# Reading an antibody interface on a MoaD/ThiS family protein

The surface this antibody Fv covers on its target, a MoaD/ThiS family protein, combines a hydrophobic strand and neighbouring loops with helical patches bearing arginines and tyrosines. All structures and outcomes here are computed by a structure prediction model, so real binding may differ.

Target sequence: MRVIIQIPSALRGLTGNAHRVEVEAKTVGEALNALLEKFPAIERYIFDEQRRLRSFVNIFINERDIRTLNGLETRLNDSDRILILPAIAGGGDGWRKYI

Starting design: VH: QVQLQQWGAGLLKPSETLSLTCAVYGVTFDDPDAYWIRQPPGKGLEWIGEIDHSEITFYNPSLKSRVTISVDTSKNQFSLKLSSVTAADTAVYYCARDEGQPGQGLYIRSEIWGQGTMVTVSS VL: DIQMTQSPSSLSASVGDRVTITCRASQSVLELLNWYQQKPGKAPKLLIYAVSNLASGVPSRFSGSGSGTDFTLTISSLQPEDFATYYCQQALIYPPTFGQGTKLEIK

This is the structural model for those sequences.
């Protein structure tokens, strides 16, 4: 599955200013691992020492929070978009359809 | 050379809506990633909000009910609206953007700011 | 919100001095800590991002260090053009927040 991972603005300096990274993966967890192979410095900002997602990070697939799905084991389809977003109470929409 | 120019009304009455525009020159504006910051006279800096490259908006919770950030990609412009202003909203308002270029090997961050707009809300 | 506390609030120093400004976060911001310089009547200018990386065009006499909650900006040999107010900013936990500022005056 070819999928696009969208990088939050705060981490952009750690991905060479890339907003989007294309990877091949079958699950969200595999997609994140592929990202970390390319940009290892971002790992500590996404995962804690126990390899759990940080509480200040939300991960969405096609407008759905993976915590409401199978988490990191959530399966991917071709052309899926994975958004890594900062968690913020009462921010803007937080959700815009992919266009 | 990349530049940000900003404009909008600088004198408002209480309860009016602040409306500022920021235009991006000198680059193809294909990512609407931008943010707004304000500074009351003689005081520190406060982040107002941002709009990211996917047009997702994030607002300071202290302002969220009154603030809207939007983008017009056809004009290379982004805007700030802040409704129901009071004297406490008197500040210099800045737009800003990270203009760092993806590079082979070494990435060096460059950040570009507008000139600032003084907004005064009469008491 | 993450509170950012700078020390000192102001200082005076002579050209050639080594200057150190500190910033403390109310909880860990890992290493997403930035430093800005602002001269009177001007927009802030990014000096240092992610603790220790110099922004474009920033002279090498500026350096940063720290991690977690405690951070330091150092000017190794103060120049007349370094007269400004300096702000730290955390950018990890939204909303991003700034320190109250440190005003550096030349003796």
């Amino acid at each position: 599955m070819r999928v696009i991972i969208q990088i939050p603005s705060a981490l952009r300096g750690l991905t060479g200013n890339a907003h989007r990274v294309e990877v091949e993966a079958k699950t969200v967890g595999e997609a994140l691992n592929a990202l970390l192979e390319k940009f290892p410095a971002i790992e500590r900002y996404i995962f804690d020492e126990q390899r759990r997602l940080r509480s200040f990070v939300n991960i969405f697939i096609n407008e759905r929070d993976i915590r409401t799905l199978n988490g990191l084991e959530t399966r991917l389809n071709d052309s899926d978009r994975i958004l890594i977003l900062p968690a913020i109470a009462g921010g803007g929409d937080g959700w815009r359809k992919y266009i | 050379q990349v530049q940000l120019q900003q404009w909008g009304a600088g004198l408002l009455k209480p309860s009016e809506t602040l409306s500022l525009t920021c235009a991006v020159y000198g680059v193809t504006f294909d990512d609407p990633d931008a943010y707004w910051i304000r500074q009351p006279p003689g005081k520190g800096l406060e982040w107002i909000g941002e709009i990211d490259h996917s047009e997702i908006t994030f607002y300071n919770p202290s302002l969220k009910s009154r603030v809207t950030i939007s983008v017009d990609t056809s004009k290379n412009q982004f805007s700030l609206k802040l409704s129901s202003v009071t004297a406490a909203d008197t500040a210099v308002y800045y737009c800003a953007r990270d203009e760092g270029q993806p590079g082979q090997g070494l990435y060096i961050r460059s950040e570009i700011w507008g000139q600032g707009t003084m907004v005064t809300v009469s008491s | 919100d993450i509170q950012m506390t700078q020390s000192p609030s102001s200082l005076s120093a002579s050209v050639g001095d080594r200057v150190t400004i500190t910033c403390r976060a109310s909880q860990s911001v890992l290493e997403l800590l930035n430093w800005y310089q602002q001269k009177p009547g001007k927009a802030p200018k990014l000096l240092i991002y992610a603790v220790s990386n110099l922004a474009s065009g920033v002279p090498s006499r500026f350096s940063g260090s720290g991690s977690g909650t405690d951070f330091t900006l150092t000017i190794s040999s103060l120049q007349p053009e370094d007269f400004a107010t300096y702000y730290c900013q955390q950018a990890l936990i939204y909303p991003p927040t700034f320190g109250q500022g440190t005003k550096l005056e030349i003796k």

Numbering is sequential along each chain, not by an antibody scheme. Binder residues are marked heavy-chain or light-chain. The starting design is the first running best.

## Variant 1

What does heavy-chain F58V with light-chain L32M do?

Predicted affinity rises, and both mutations are carried forward. As the pose shifts, the smaller valine in CDR-H2 trades target P86 for I88, while the methionine keeps the leucine's contact with target Y45. Heavy-chain E55 gains a salt bridge to target R20, and new packing reaches target Y98. The repositioning may explain the gain.

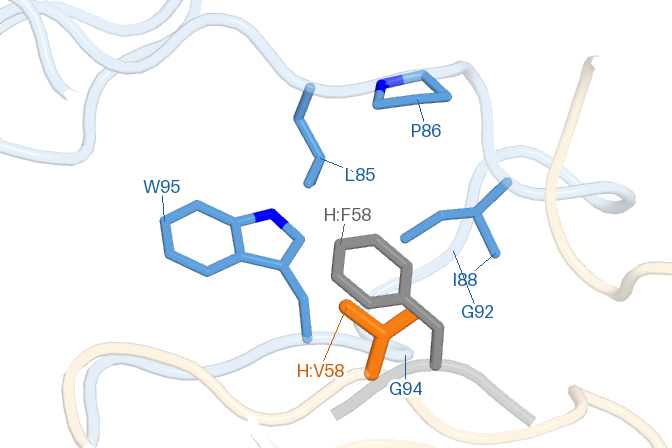
Heavy-chain F58V near target P86 and I88, with the old side chain gray, the new one orange and target residues blue. Dashes in these pictures mark polar contacts in a single prediction; only those that persist from model to model count as bonds in the text.

## Variant 2

How does heavy-chain T57I fare?

It raises predicted affinity and joins the running best. The isoleucine keeps the backbone hydrogen bond to target R96 and the contact with Y98, and adds packing against R96. An arginine's long hydrocarbon stem plausibly suits this more hydrophobic neighbour.

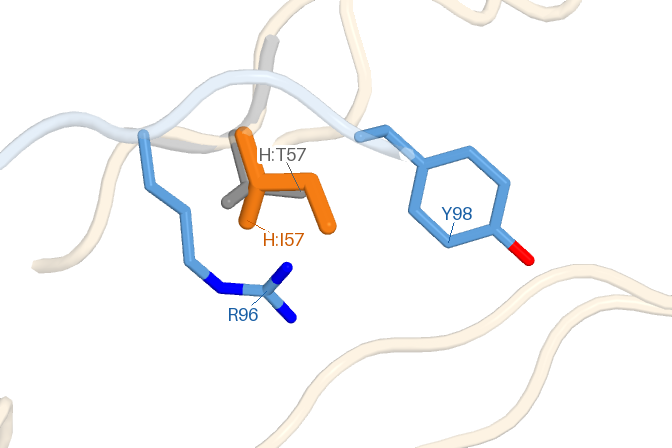
Heavy-chain T57I beside target R96 and Y98.

## Variant 3

What follows from heavy-chain R109F with light-chain L30P?

Predicted affinity falls sharply. The phenylalanine finds a new contact at target G13, but the proline in CDR-L1 gives up target Y45, keeping only F56. The salt bridge to target R20 also disappears. Either mutation could be responsible.

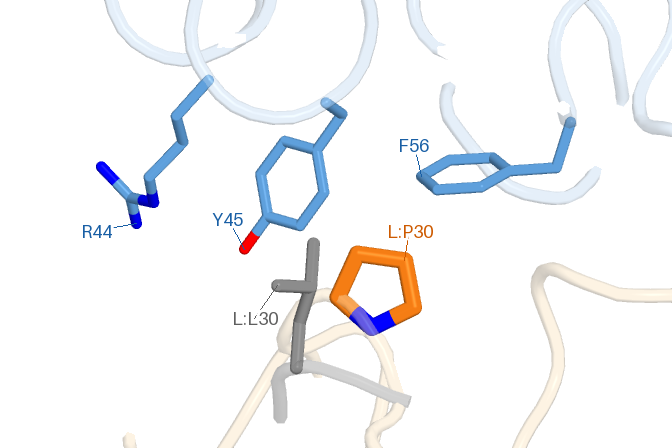
Light-chain L30P with target R44, Y45 and F56.

## Variant 4

How does heavy-chain Y59F with light-chain I93Q compare with the running best?

Predicted affinity falls. Lacking a hydroxyl, the phenylalanine rests against target R96 without the side-chain hydrogen bond. The polar glutamine keeps target F56 but loses A87. Both losses may contribute.

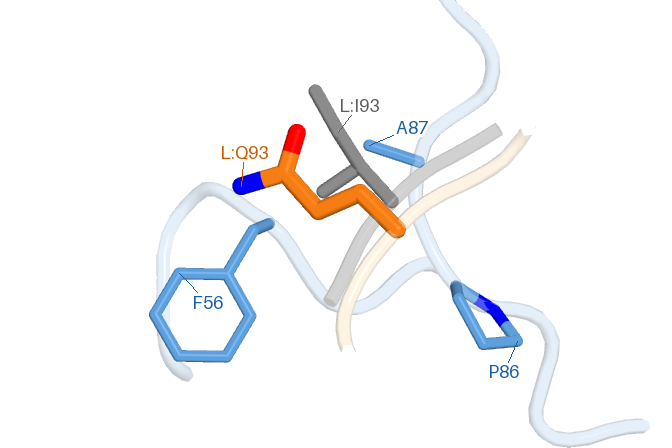
Light-chain I93Q near target F56, P86 and A87.

## Variant 5

What happens with heavy-chain D33W/D52N?

The pair lowers predicted affinity. Each aspartate offers a hydrogen bond to target S9 and a salt bridge to R12. In their place, the tryptophan merely lies against those residues and the asparagine grazes target P8 and S9. Packing seems a poor substitute for this polar network.

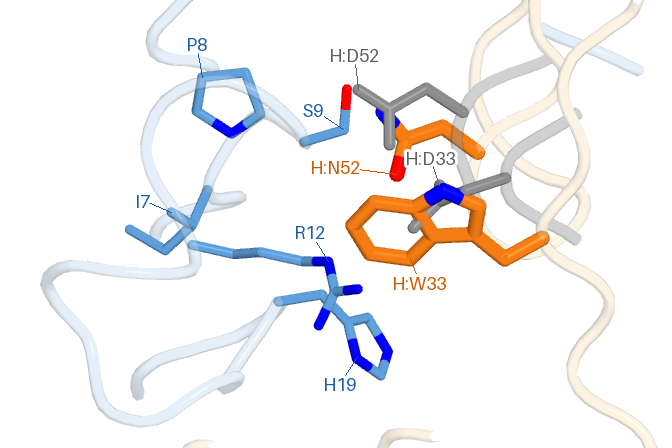
Heavy-chain D33W/D52N around target P8, S9 and R12.

## Variant 6

What is the effect of light-chain L92F/Y94R?

Predicted affinity falls steeply. In the running best, the leucine touches target F56 and the tyrosine covers target L85, P86 and I88. A charged arginine may suit that hydrophobic patch poorly, but the variant cannot be placed reliably, so its contacts are unknown.

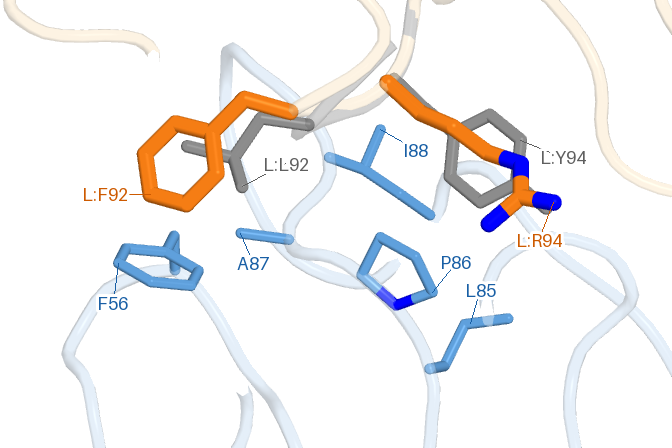
Light-chain L92F/Y94R laid onto the earlier design's pose, near target F56, L85, P86 and I88.

## Variant 7

Where does heavy-chain D52L/E55I lead?

It leads to a fall in predicted affinity. The leucine touches target P8 but loses the bonds to S9 and R12. The isoleucine retains a backbone bond to target Y98 while losing the hydrogen bond to Q6 and the salt bridges to R20 and R81. Neither hydrophobic replacement can pair with an arginine's charge, a likely cost.

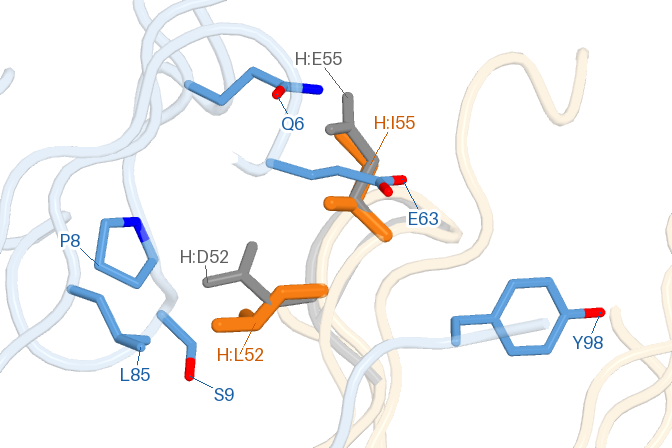
Heavy-chain D52L/E55I near target Q6, P8, S9 and Y98, with the old binder laid onto the new pose.

## Variant 8

What about heavy-chain H53P/E55G?

Predicted affinity is about level, and the running best stands. The proline keeps target H19, loses R12 and makes a backbone hydrogen bond to R20. The glycine retains only the backbone bond to target Y98. The salt bridges of heavy-chain E55 thus look dispensable here, which points toward heavy-chain D52L as the problem in variant 7.

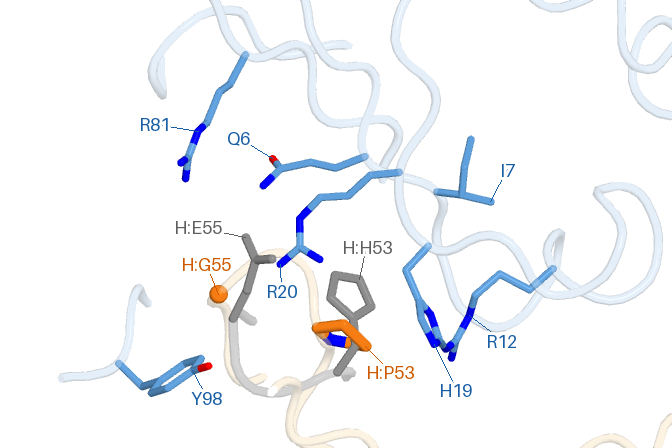
Heavy-chain H53P/E55G among target R12, H19, R20, R81 and Y98.

## Variant 9

What comes of heavy-chain G103D with light-chain L92I?

Predicted affinity hardly moves, and neither is kept. The CDR-H3 position has no steady target contact as glycine or aspartate, and the isoleucine meets target F56 as the similarly sized leucine does.

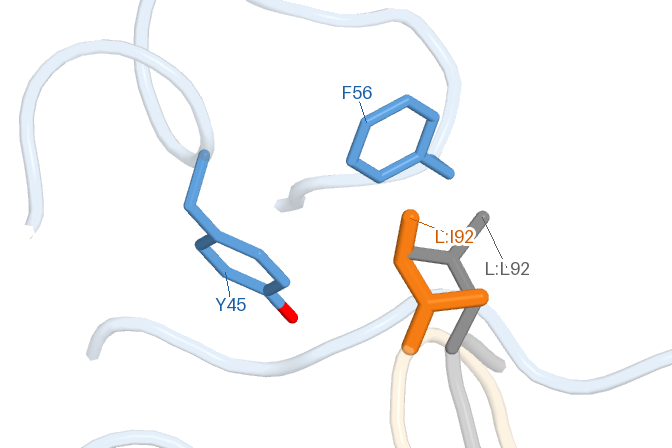
Light-chain L92I beside target Y45 and F56.

## Variant 10

How does the design respond to heavy-chain I57Y with light-chain Y94E?

A large fall in predicted affinity follows. The new heavy-chain tyrosine keeps target Y98 but loses both packing and the backbone bond at R96. The glutamate still touches target P86 but leaves L85 and I88, probably because a carboxylate covers hydrophobic surface poorly. The two effects cannot be separated.

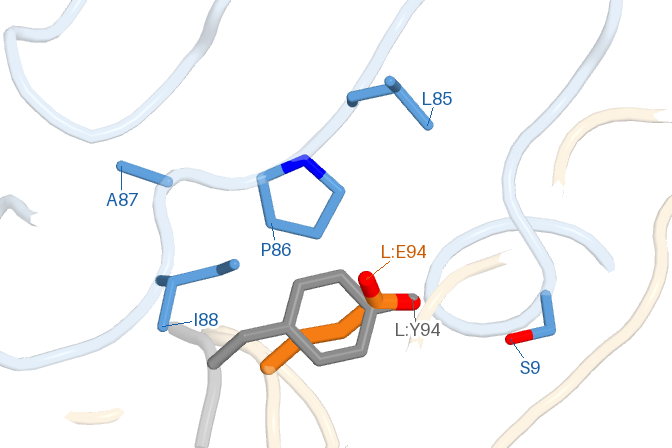
Light-chain Y94E with target L85, P86, A87 and I88.

## Variant 11

What does light-chain E31D do?

It leaves predicted affinity essentially unchanged, so the running best stays. The shorter acid still forms a salt bridge with target R44 and a hydrogen bond with Y45, suggesting that either length serves.

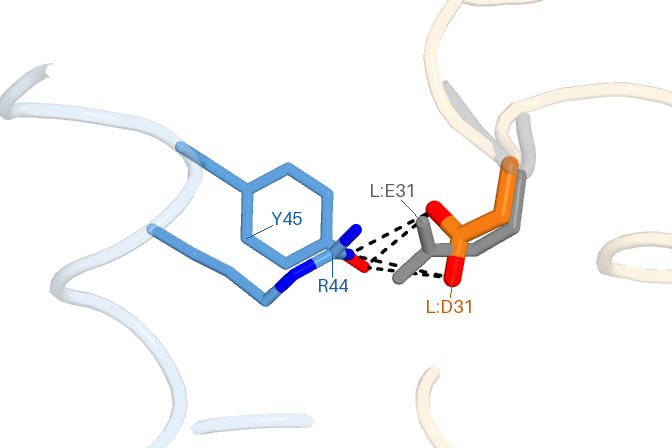
Light-chain E31D facing target R44 and Y45.

## Variant 12

How does light-chain L92G/Y94F fare?

Predicted affinity falls far below the running best, and no dependable binding arrangement emerges. Glycine removes the side chain that meets target F56 and may loosen CDR-L3, while phenylalanine keeps the ring that covers target L85, P86 and I88 but lacks the hydroxyl. With no new contacts to inspect, the cause stays open.

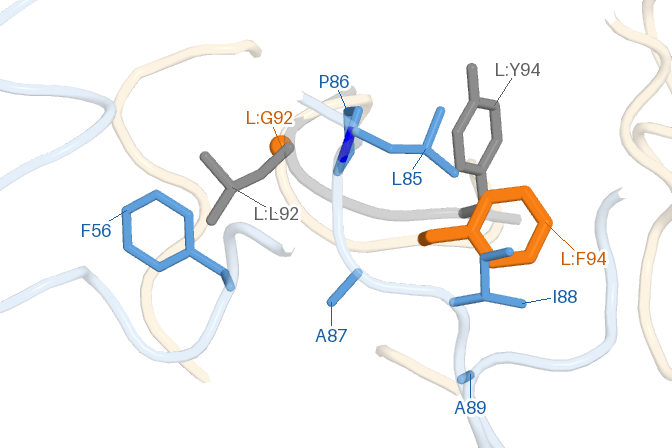
Light-chain L92G/Y94F laid onto the earlier design's pose, near target F56, L85, P86 and I88.

## Variant 13

What happens when light-chain M32L restores the starting residue?

Predicted affinity holds steady, and the methionine stays. Both hydrophobic side chains reach target Y45. This suggests that heavy-chain F58V supplies most of the gain in variant 1.

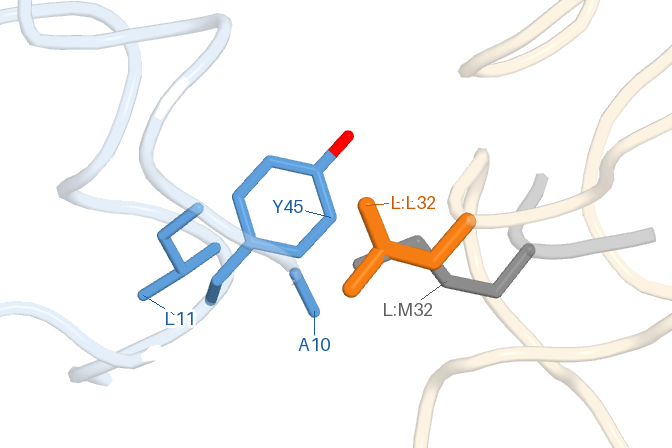
Light-chain M32L near target A10, L11 and Y45.

## Variant 14

What results from heavy-chain V58E/G105F?

Predicted affinity falls heavily, and the variant's placement is uncertain. The valine ordinarily rests against target I88, while the glycine has no steady contact. A charge beside hydrophobic surface, new bulk in CDR-H3, or both could be the cause.

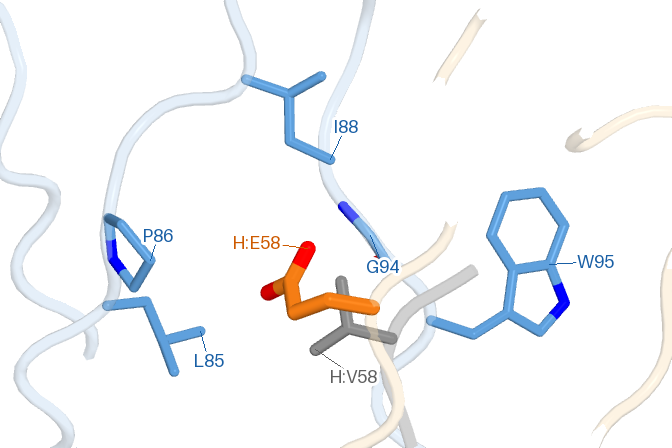
Heavy-chain V58E near target L85, I88 and W95.

## Variant 15

How does heavy-chain E55M/I56E compare?

It brings a steep fall in predicted affinity. The methionine exchanges polar bonds to target Q6, R20 and R81 for packing against Y98. The new glutamate keeps target W95 but loses L83. Since variant 8 tolerates losing heavy-chain E55, the charge replacing heavy-chain I56 is the likelier cause.

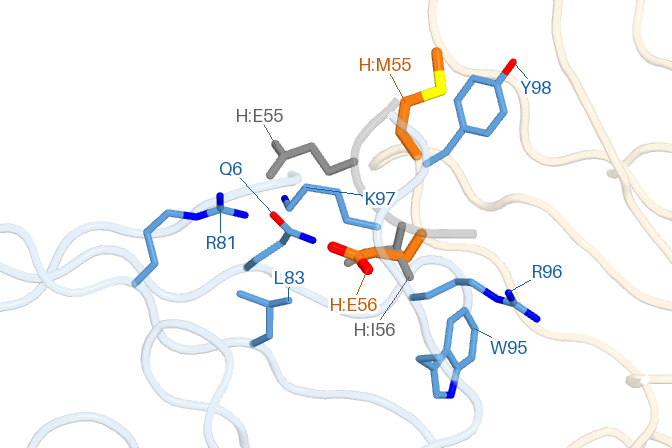
Heavy-chain E55M/I56E among target Q6, R81, L83, W95 and Y98.

## Variant 16

What does heavy-chain G105F with light-chain Y94V do?

Predicted affinity falls sharply. The phenylalanine gains contacts with target A10, L11, L14 and Y45, but the smaller light-chain valine loses target L85, and heavy-chain V58 leaves target I88. Extra contacts do not guarantee improvement, and either mutation may disturb the fit.

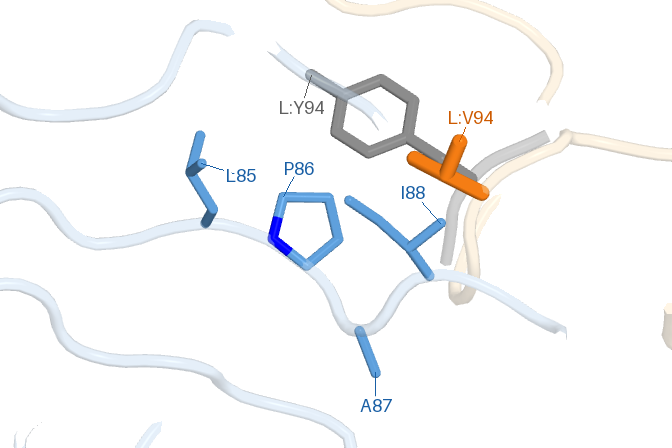
Light-chain Y94V beside target L85, P86, A87 and I88.

## Variant 17

What is the effect of light-chain M32V?

Predicted affinity falls. The valine loses target Y45 and finds no other steady partner. Methionine and leucine both reach that ring, so valine is probably too short.

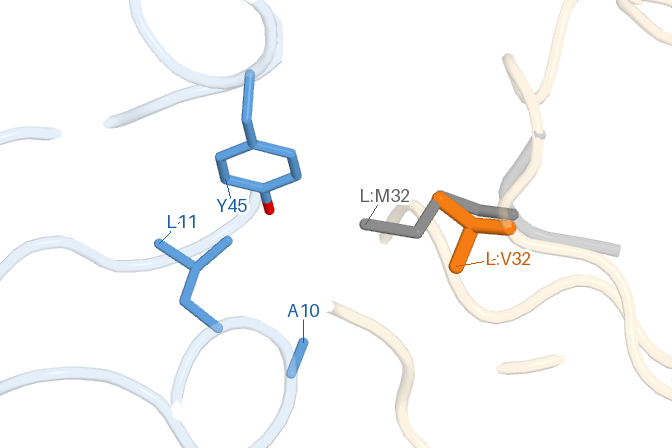
Light-chain M32V with target A10, L11 and Y45.

## Variant 18

What comes of heavy-chain G100Y with light-chain E31D?

Predicted affinity rises, making this the running best. Where the glycine only brushes target N17, the tyrosine lies against G13 and N17. The aspartate keeps its bonds to target R44 and Y45 and adds packing against Y45. The pose shifts, and heavy-chain Y59 replaces heavy-chain E55 as the backbone partner of target Y98. Because light-chain E31D alone changes little, the tyrosine probably drives the gain, alone or in combination.

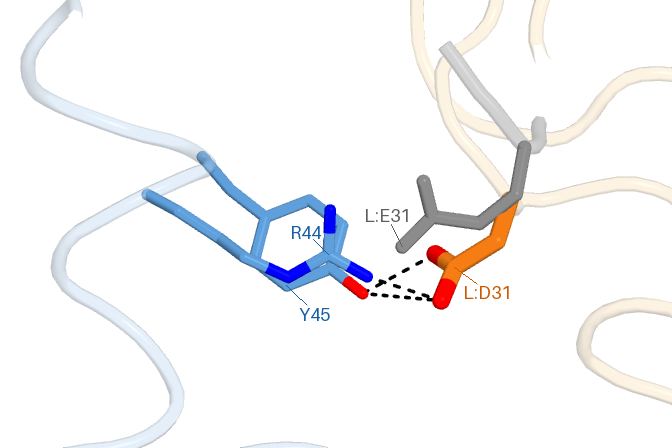
Light-chain E31D beside target R44 and Y45.

## What this target wants from a binder

Variant 18 is the overall best. It carries heavy-chain T57I/F58V/G100Y and light-chain E31D/L32M, with a confidently modelled interface and predicted affinity far above the start.

Final design: VH: QVQLQQWGAGLLKPSETLSLTCAVYGVTFDDPDAYWIRQPPGKGLEWIGEIDHSEIIVYNPSLKSRVTISVDTSKNQFSLKLSSVTAADTAVYYCARDEYQPGQGLYIRSEIWGQGTMVTVSS VL: DIQMTQSPSSLSASVGDRVTITCRASQSVLDMLNWYQQKPGKAPKLLIYAVSNLASGVPSRFSGSGSGTDFTLTISSLQPEDFATYYCQQALIYPPTFGQGTKLEIK

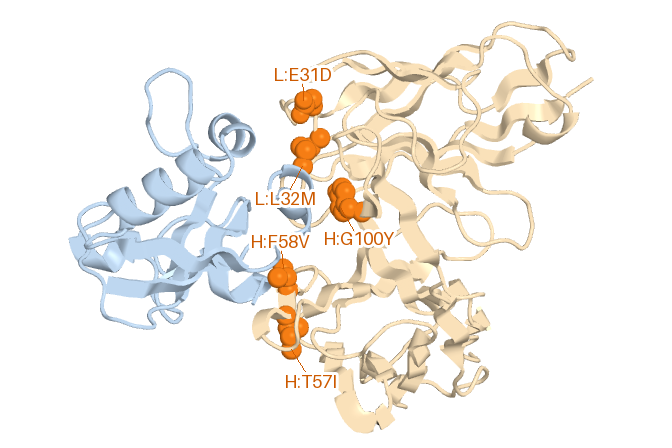
The whole final complex, target pale blue and binder pale orange, with side chains that differ from the start as orange spheres.

The predictions favor hydrophobic cover for the target's strand: heavy-chain I56 on target L83, a compact heavy-chain V58 on target L85, and light-chain Y94 across target L85 and P86. Every variant replacing that tyrosine has far lower predicted affinity, though each carries a second mutation. Heavy-chain I57 is preferred to threonine, although its contacts belong to the earlier pose.

They also favor aliphatic side chains at light-chain 92 and 93 against target F56, and methionine or leucine at light-chain 32 to reach target Y45. Acids at heavy-chain 33 and 52 suit target R12, and either acid at light-chain 31 suits target R44. Tyrosine at heavy-chain 100 appears useful against target G13 and N17, while heavy-chain 53, 55 and 103 show some tolerance for change.

The predictions argue against charges at heavy-chain 56 and 58 or light-chain 94, removing the acids around target R12, and valine at light-chain 32. Bulk at heavy-chain 105 and proline at light-chain 30 are also suspect. Of these warnings, only the one about valine rests on a single mutation.